# A nanobody against a bacterial nucleotidyl transferase domain

The target is a bacterial protein containing a polymerase nucleotidyl transferase domain, and the sequence shown may be only one domain of it.

Target sequence: MKLSREEEIWLRAYCDELKKQLPGQIDRLSVFGSKARGKTHLESDLDILVIINSENASQKREARRIGYFLAADGKVIPSIIAYSRQEWDRRKSSGSSFRRAVERDEVRIL

Starting nanobody: EVQLVESGGGVVQPGGSLRLSCAASGSIDSDNLMAWYRQAPGKQRELVALIFDDGKTDSADSVKGRFTISRVNAKDTVYLQMNSLRPEDTALYYCYMGDLDEDDGDKYWGQGTLVTVSS

The predicted pose of the binder on its target:
Amino acid sequence: MKLSREEEIWLRAYCDELKKQLPGQIDRLSVFGSKARGKTHLESDLDILVIINSENASQKREARRIGYFLAADGKVIPSIIAYSRQEWDRRKSSGSSFRRAVERDEVRIL
Amino acid sequence: EVQLVESGGGVVQPGGSLRLSCAASGSIDSDNLMAWYRQAPGKQRELVALIFDDGKTDSADSVKGRFTISRVNAKDTVYLQMNSLRPEDTALYYCYMGDLDEDDGDKYWGQGTLVTVSS
Repeated sequence: MKLSREEEIWLRAYCDELKKQLPGQIDRLSVFGSKARGKTHLESDLDILVIINSENASQKREARRIGYFLAADGKVIPSIIAYSRQEWDRRKSSGSSFRRAVERDEVRIL
Repeated sequence: EVQLVESGGGVVQPGGSLRLSCAASGSIDSDNLMAWYRQAPGKQRELVALIFDDGKTDSADSVKGRFTISRVNAKDTVYLQMNSLRPEDTALYYCYMGDLDEDDGDKYWGQGTLVTVSS
């Protein structure tokens, strides 16, 4: 995994803010995609997966909102995908190629 | 594939209003986030406003109360209503779409539309 200094600062802030605003509700936070594989391009997005313990759609939205506005100054441009645990588990049962690709490359942060 | 085309930019006096449009075309997933970003000369691209697939919105503190993001029911067009414009709002405005259900979490950017606020 190769992250810029700004991406590391954002990721730490994101972890801290998720714990503060959504305590006990985050099952997983991972980096995936090219940055998890150690490939970095200028203006590449930072791909983030968040798994939420709640089936409530508002918690997925809140997790994403927190991350996007922490990066509002544009030093980092995250791409945040949020699933409930049930939605994530269904992708294992269905044989999702997306889930397999993420699991191959992901770096877990939480 | 999704293509985003912005329009509605122009020159306006301080205190004026503009409405930006972003037309999305192609294979659009129902689970997406759309946003407006802006980039002033010599500055980083910054987030202006978000709209989620359930219609909930949020905006940056610098534009809160002045700018409103909205989406048409068909979800093929997103708007940014900009009121009480200030010179510091001068920027190239970009439409963004983050697709939640595509493999690799596809992301799309428009080419931008220029807004100039000057007296």

The target's site includes a helix bearing positively charged Arg61, Arg64 and Arg65, followed by aromatic Tyr68 and Phe69. A loop leads from there into the strand carrying Ile81, and Ser97 and Phe98 lie in another helix. The binder's CDR1 and CDR2 loops face the arginine-rich helix, its framework meets the target loop, and CDR3 reaches the strand.

Both chains are numbered sequentially, without an antibody numbering scheme. All structures are computed, and every statement about binding is a prediction from a modeled interface, with nothing measured. Mutations are always in the binder, and each mutant is compared with the parent sequence, the best design up to that point.

## CDR3 and the CDR2 face

The verdict on Lys56Arg + Leu100Ser + Glu102Arg + Asp103Glu is essentially unchanged predicted binding. Binder position 56 gives up packing on target Arg61 and puts a positive charge near it, while Ser100 only grazes target Arg64, where leucine packs. Positions 102 and 103 remain peripheral. A new salt bridge from binder Asp53 to target Arg61 may offset the losses. The parent sequence stays.

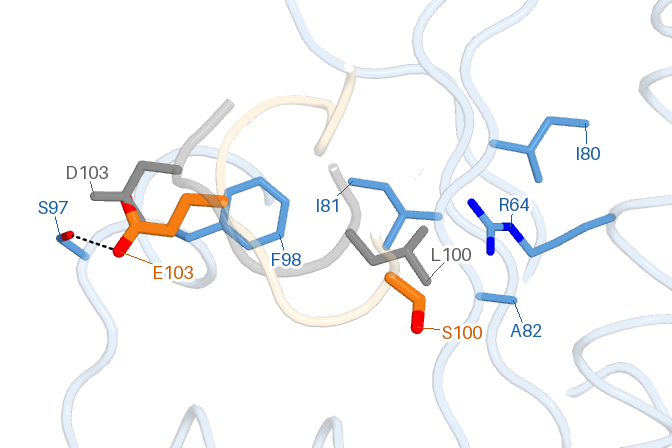
Leu100Ser and Asp103Glu near target Arg64, Ile81, Ser97 and Phe98, with old side chains gray, new ones orange and target residues blue. Each close-up shows one of several predicted models, with close polar atoms joined by dashes; the text counts only contacts that most of the models share.

The binder bearing Glu102Asp is predicted to outperform the parent sequence. The side chain keeps its charge, loses a methylene, and only brushes target Phe98 before and after. Elsewhere, binder Phe52 gains packing on target Arg64 and binder Glu46 leaves target Asp73. The gain belongs to this single mutation, though its own contacts do not explain it. Asp102 is carried forward.

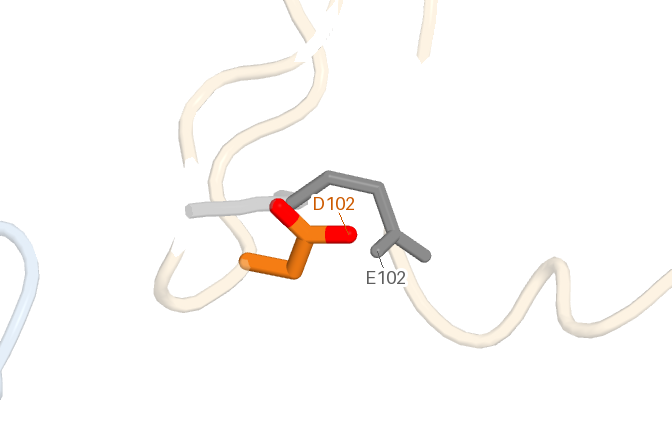
Glu102Asp, with no target residue close enough to be drawn.

The Leu50Ile + Asp58Ser mutant shows far poorer predicted binding. In the parent sequence, Leu50 packs on target Tyr68 and Phe69, and Asp58 packs on Arg65 and Phe69 while forming a salt bridge with Arg65. The mutant cannot be placed reliably on the target. Reshaping both residues over Phe69 may be too disruptive, but their effects cannot be separated, and neither is kept.

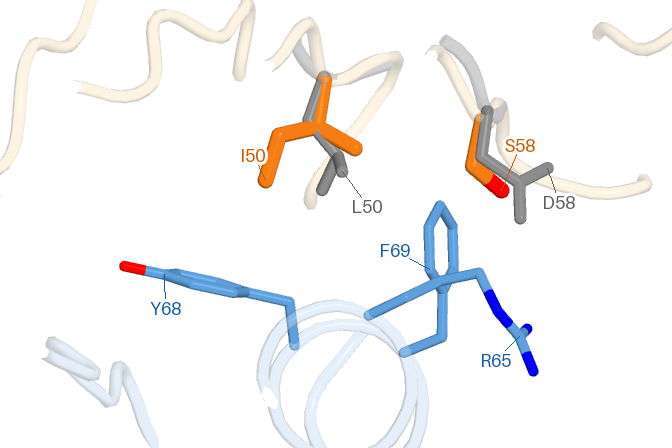
Asp58Ser and Leu50Ile laid onto the earlier pose, beside target Arg65, Tyr68 and Phe69.

For Lys56Tyr + Gly98Val + Leu100Ala + Gly105Ala, the predicted verdict is improved binding. Tyr56 packs on target Arg61 and Arg65, whereas lysine reaches only Arg61, and an uncharged ring is a plausible partner for these flat, positive groups. Ala105 turns glycine's slight contact into packing on target Ile81 and Phe98. Val98 and Ala100 lightly touch the target strand. No mutation can claim the gain alone, and all four enter the parent sequence.

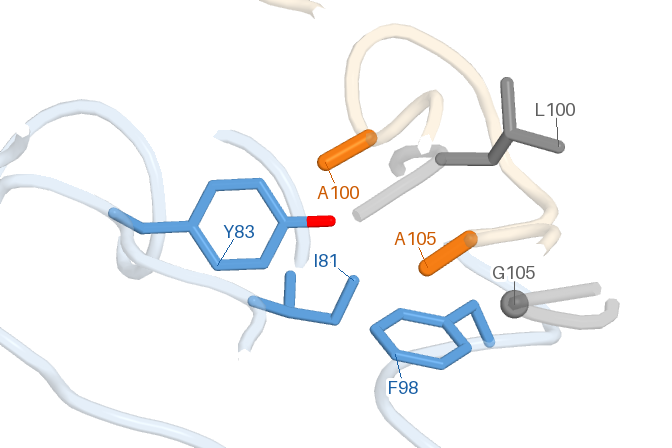
Leu100Ala and Gly105Ala with target Ile81, Tyr83 and Phe98.

## CDR1 and the arginine-rich helix

The binder bearing Leu33Tyr + Asp54Tyr falls far below the parent sequence in predicted binding. Leu33 normally packs on target Arg64 and Tyr68, and Asp54 makes a salt bridge with target Arg61. With both tyrosines present, no dependable pose emerges. Crowding at position 33 and loss of the charge pair are both plausible causes. The pair is discarded.

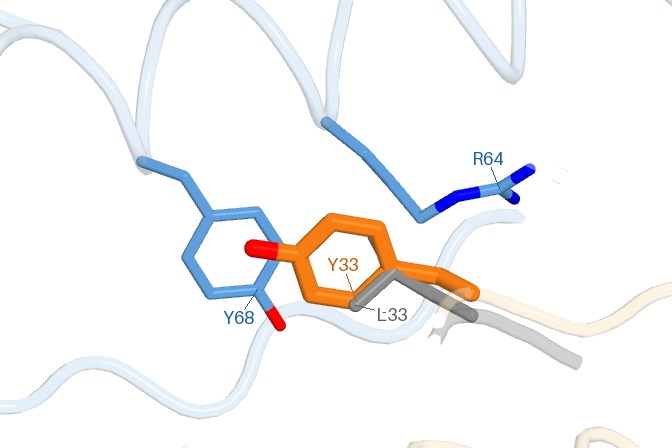
Leu33Tyr beside target Arg64 and Tyr68.

The Asn32Gln + Leu33Val mutant shows better predicted binding. Valine keeps leucine's packing on target Tyr68 but lets go of Arg64, which the longer Gln32 now just reaches. Binder Asp53 gains a salt bridge with that arginine, and binder Tyr37 packs on target Ile77, although binder Tyr96 loses its hold on Tyr68. A smaller residue at 33 may leave Arg64 more accessible to polar partners. Both mutations are kept.

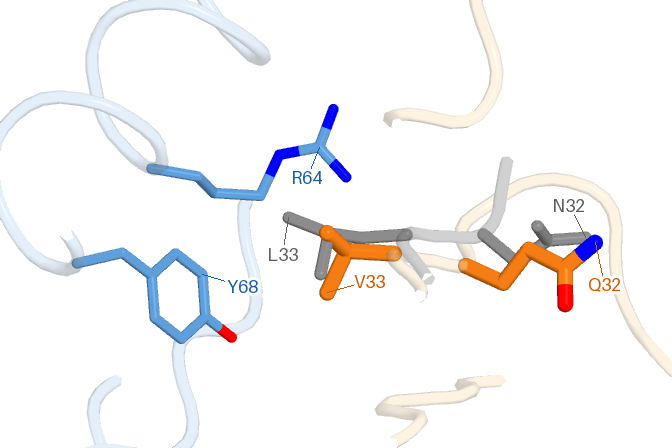
Leu33Val and Asn32Gln next to target Arg64 and Tyr68.

## The CDR3 tip and the acidic residues

The verdict on Asp103Tyr is little change in modeled binding. Aspartate and tyrosine both make a backbone hydrogen bond to target Ser97. A main-chain contact can survive a very different side chain, which probably explains the tolerance. Asp103 stays.

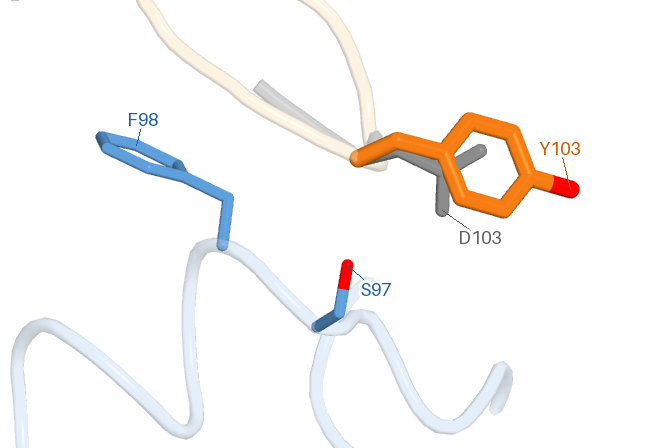
Asp103Tyr near target Ser97 and Phe98.

The binder bearing Asp54Glu + Asp103Tyr is predicted to perform like the parent sequence. Glu54 preserves both the packing and the salt bridge with target Arg61, suggesting that this flexible partner accepts either length of acid. Tyr103 again keeps the backbone bond to target Ser97. Neither mutation is adopted.

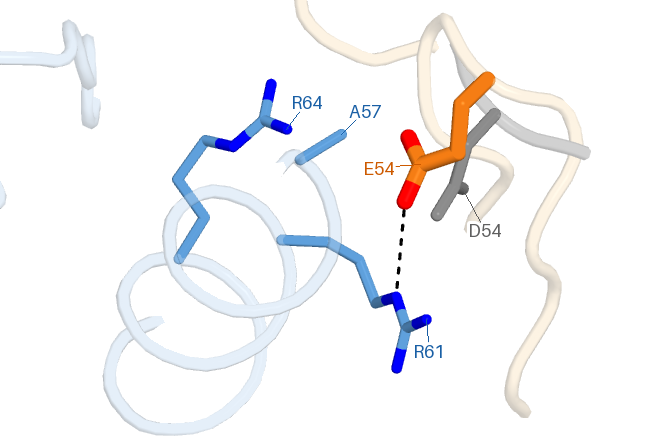
Asp54Glu with target Ala57, Arg61 and Arg64.

The Leu50Gln + Asp58Glu + Asp104Glu + Ala105Ser mutant shows much poorer computed binding. Its pose is too uncertain to assign contacts. Polar groups replace Leu50, which sits on target Tyr68 and Phe69, and Ala105, which sits on target Ile81 and Phe98. The acid facing target Arg65 also lengthens, as does the one skimming Phe98. Weakening the hydrophobic contacts is a reasonable but unisolated explanation, and the parent sequence stands.

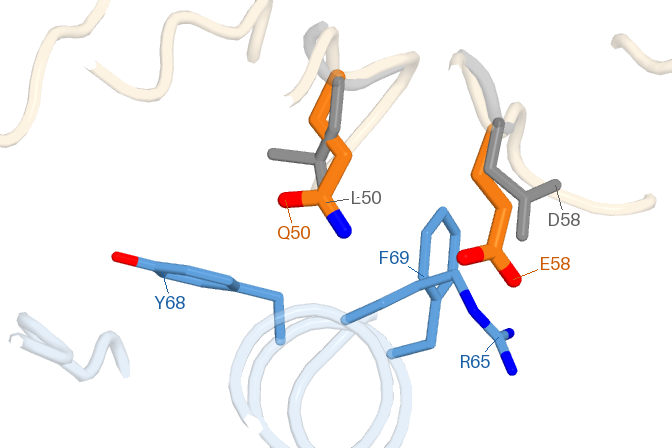
Asp58Glu and Leu50Gln laid onto the earlier pose, with target Arg65, Tyr68 and Phe69.

For Asp31Ile + Asp99Ser, the predicted verdict is improved binding. Asp31 forms salt bridges with target Lys60 and Arg91 but also lies near the like-charged Glu87, whereas Ile31 makes no lasting contact. Ser99 grazes target Ile81, where aspartate has no steady partner. The clearest gain is next door: binder Gln32 now hydrogen-bonds to target Arg64 and packs on Ile81. Removing the acids may let the loops settle more favorably, even at the cost of salt bridges. Both mutations join the parent sequence.

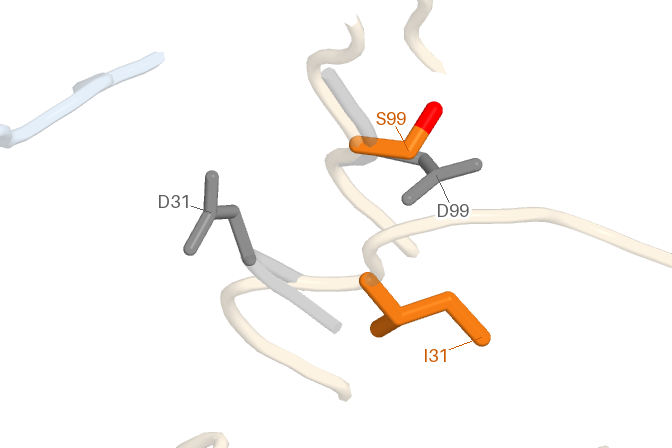
Asp31Ile and Asp99Ser, with the old binder laid onto the new pose and no target residue close enough to be drawn.

## CDR2 along the helix

The binder bearing Asp58Lys + Ala100Val is predicted to underperform the parent sequence by a wide margin. Lys58 loses aspartate's packing and salt bridge with target Arg65, lying instead on Phe69 and Ala72. Val100 retains contact with target Ile81 and adds Tyr83. The pose shifts, and binder Gln32 loses its packing on Ile81 and its backbone hydrogen bonds with target Arg64 and Ala82. Charge reversal beside Arg65 is the likely problem, though the bulkier valine may contribute. Both are dropped.

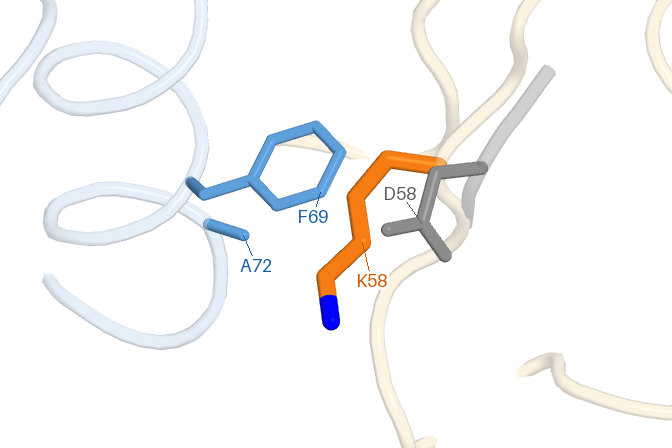
Asp58Lys near target Phe69 and Ala72, with the old binder laid onto the new pose.

The Tyr56Leu + Asp104Glu mutant shows about the same predicted binding. Leucine still packs on target Arg61 but lacks tyrosine's contact with Arg65, so the ring appears dispensable. Either acid at 104 only skims target Phe98. The parent sequence is retained.

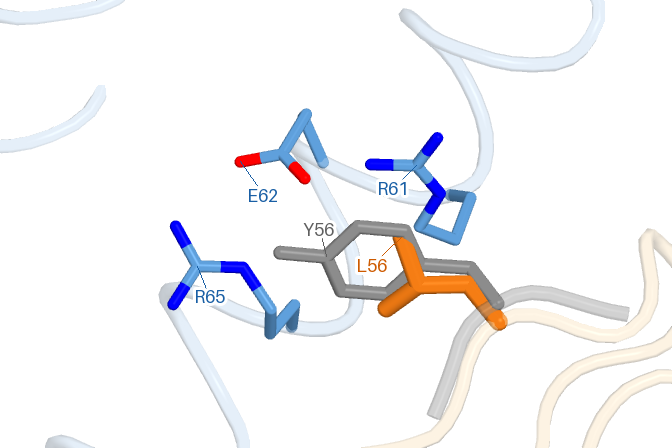
Tyr56Leu beside target Arg61, Glu62 and Arg65.

The verdict on Phe52Val + Asp103Val is broadly unchanged predicted binding. Phe52 spans target Arg61, Arg64, Arg65 and Tyr68, while valine reaches only Arg61. Binder Asp58 also loses its salt bridge with Arg65. Val103 keeps the bond to target Ser97 and adds a backbone-to-backbone hydrogen bond with Phe98. That might compensate, but the contacts do not fully explain why the losses cost so little. Neither mutation is kept.

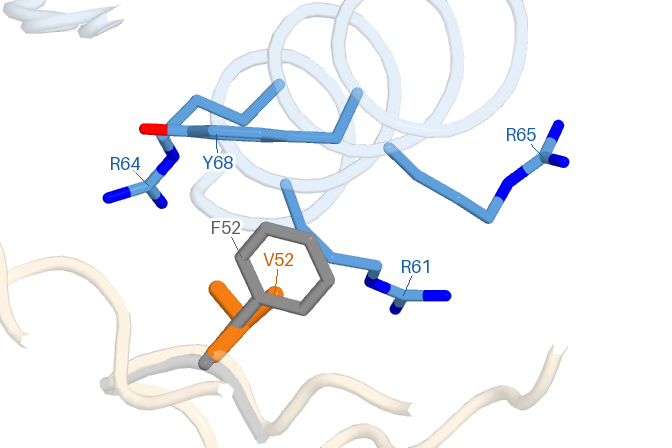
Phe52Val with target Arg61, Arg64, Arg65 and Tyr68.

The binder bearing Phe52His + Asp58Thr roughly matches the parent sequence in modeled binding. Histidine retains packing on the target arginines, loses Tyr68 and hydrogen-bonds to Arg64, while binder Gln32 loses its backbone bond to that residue. Thr58 packs on target Arg65 and Phe69 without the salt bridge, so a negative charge is not indispensable here. The parent sequence stays.

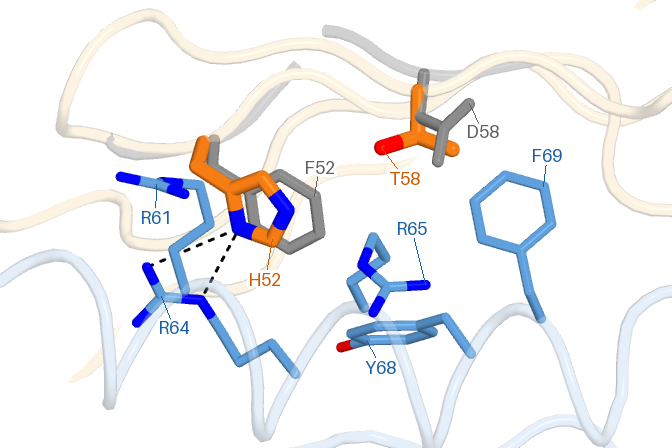
Phe52His and Asp58Thr against target Arg61, Arg64, Arg65, Tyr68 and Phe69.

The Leu50Ile + Tyr56Val mutant shows similar predicted binding to the parent sequence. Isoleucine preserves leucine's packing on target Tyr68 and Phe69. Val56 holds target Arg61 but not Arg65, and binder Phe52 slips off Tyr68. This tolerance suggests that the earlier Leu50Ile + Asp58Ser loss involves the serine, the combination or the different parent sequence. Neither mutation is carried forward.

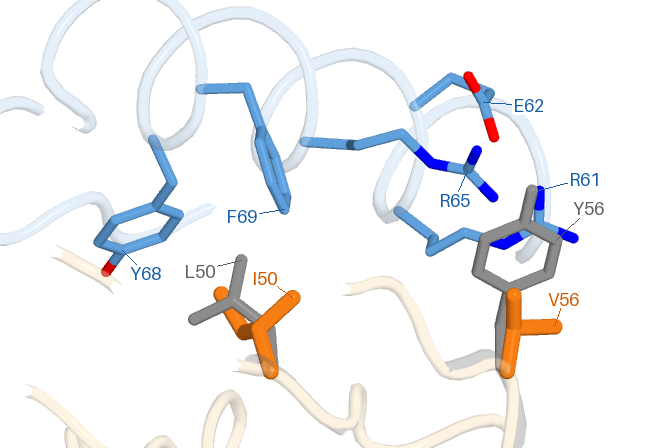
Leu50Ile and Tyr56Val with target Arg61, Glu62, Arg65, Tyr68 and Phe69.

## The CDR3 tip and the aromatic patch

For Asp103His, the verdict is no clear change in predicted binding. Histidine keeps the backbone bond to target Ser97 and, like valine, adds one with Phe98. The extra bond brings no evident benefit, consistent with a position largely indifferent to its side chain. Asp103 remains.

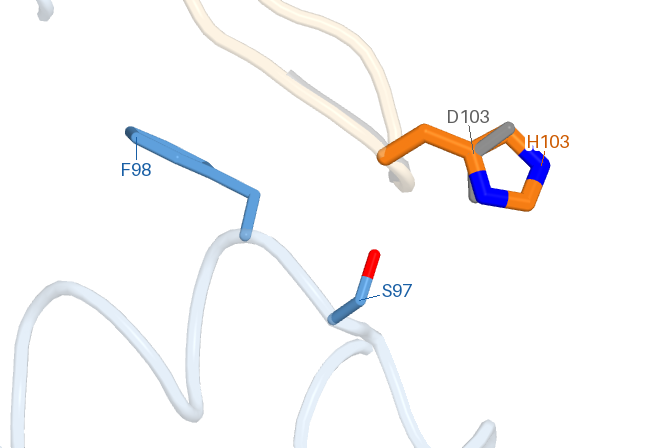
Asp103His near target Ser97 and Phe98.

The binder bearing Leu50Asp + Asp102Lys is predicted to do far worse than the parent sequence. Asp50 hardly touches target Tyr68 and loses Phe69, as does neighboring binder Leu47. In this parent sequence, Asp102 forms a salt bridge with target Arg91 and backbone hydrogen bonds with Ser96, Ser97 and Phe98, but lysine keeps only the Ser96 bond. An acid on an aromatic surface and a base near an arginine could each be costly. Both are rejected.

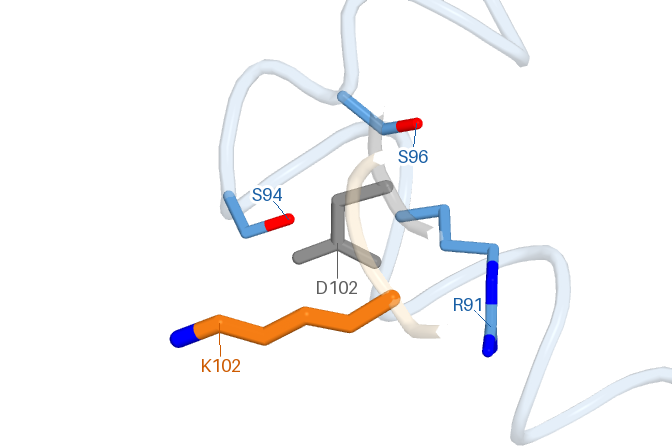
Asp102Lys with target Arg91, Ser94 and Ser96.

## The whole interface

The best design carries Asp31Ile + Asn32Gln + Leu33Val + Lys56Tyr + Gly98Val + Asp99Ser + Leu100Ala + Glu102Asp + Gly105Ala. It is predicted to bind far better than the starting nanobody, with a confidently modeled interface.

Final nanobody: EVQLVESGGGVVQPGGSLRLSCAASGSIDSIQVMAWYRQAPGKQRELVALIFDDGYTDSADSVKGRFTISRVNAKDTVYLQMNSLRPEDTALYYCYMVSADDDDADKYWGQGTLVTVSS

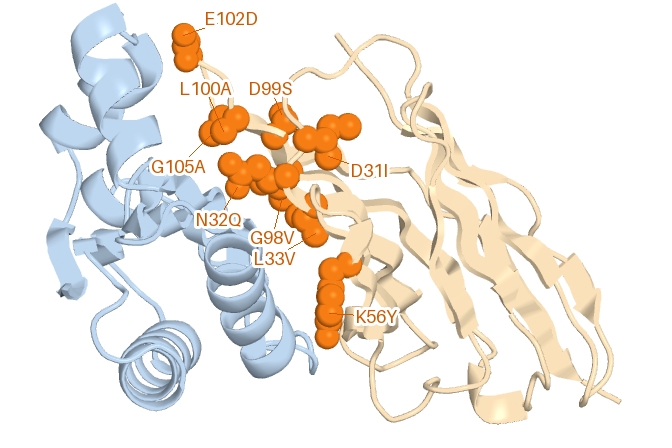
The final complex, with the target pale blue, the binder pale orange and side chains that differ from the start as orange spheres.

The predictions favor hydrophobic cover for target Tyr68 and Phe69, supplied by binder Val33, Leu47 and leucine or isoleucine at 50. Small nonpolar residues at binder positions 98, 100 and 105 suit target Ile81, with Ala105 also meeting Phe98. Framework contacts with target Ala72 and Ile77, and binder Lys107's salt bridge with target Asp47, persist but are not tested by mutation.

The target's arginines favor acidic or hydrogen-bonding partners. Binder Gln32 and Asp53 serve Arg64, either acid at 54 serves Arg61, aspartate or threonine at 58 meets Arg65, and Asp102 pairs with Arg91. Binder positions 52 and 56 accept several uncharged side chains, and 103 is permissive, probably because it binds through the backbone.

The predictions argue against polar residues at binder position 50, lysine at 58 or 102, and tyrosines at 33 and 54 together, although each of these warnings comes from a combined mutant. They also favor selective placement of acids, since the design improves when Asp31 and Asp99 are removed together.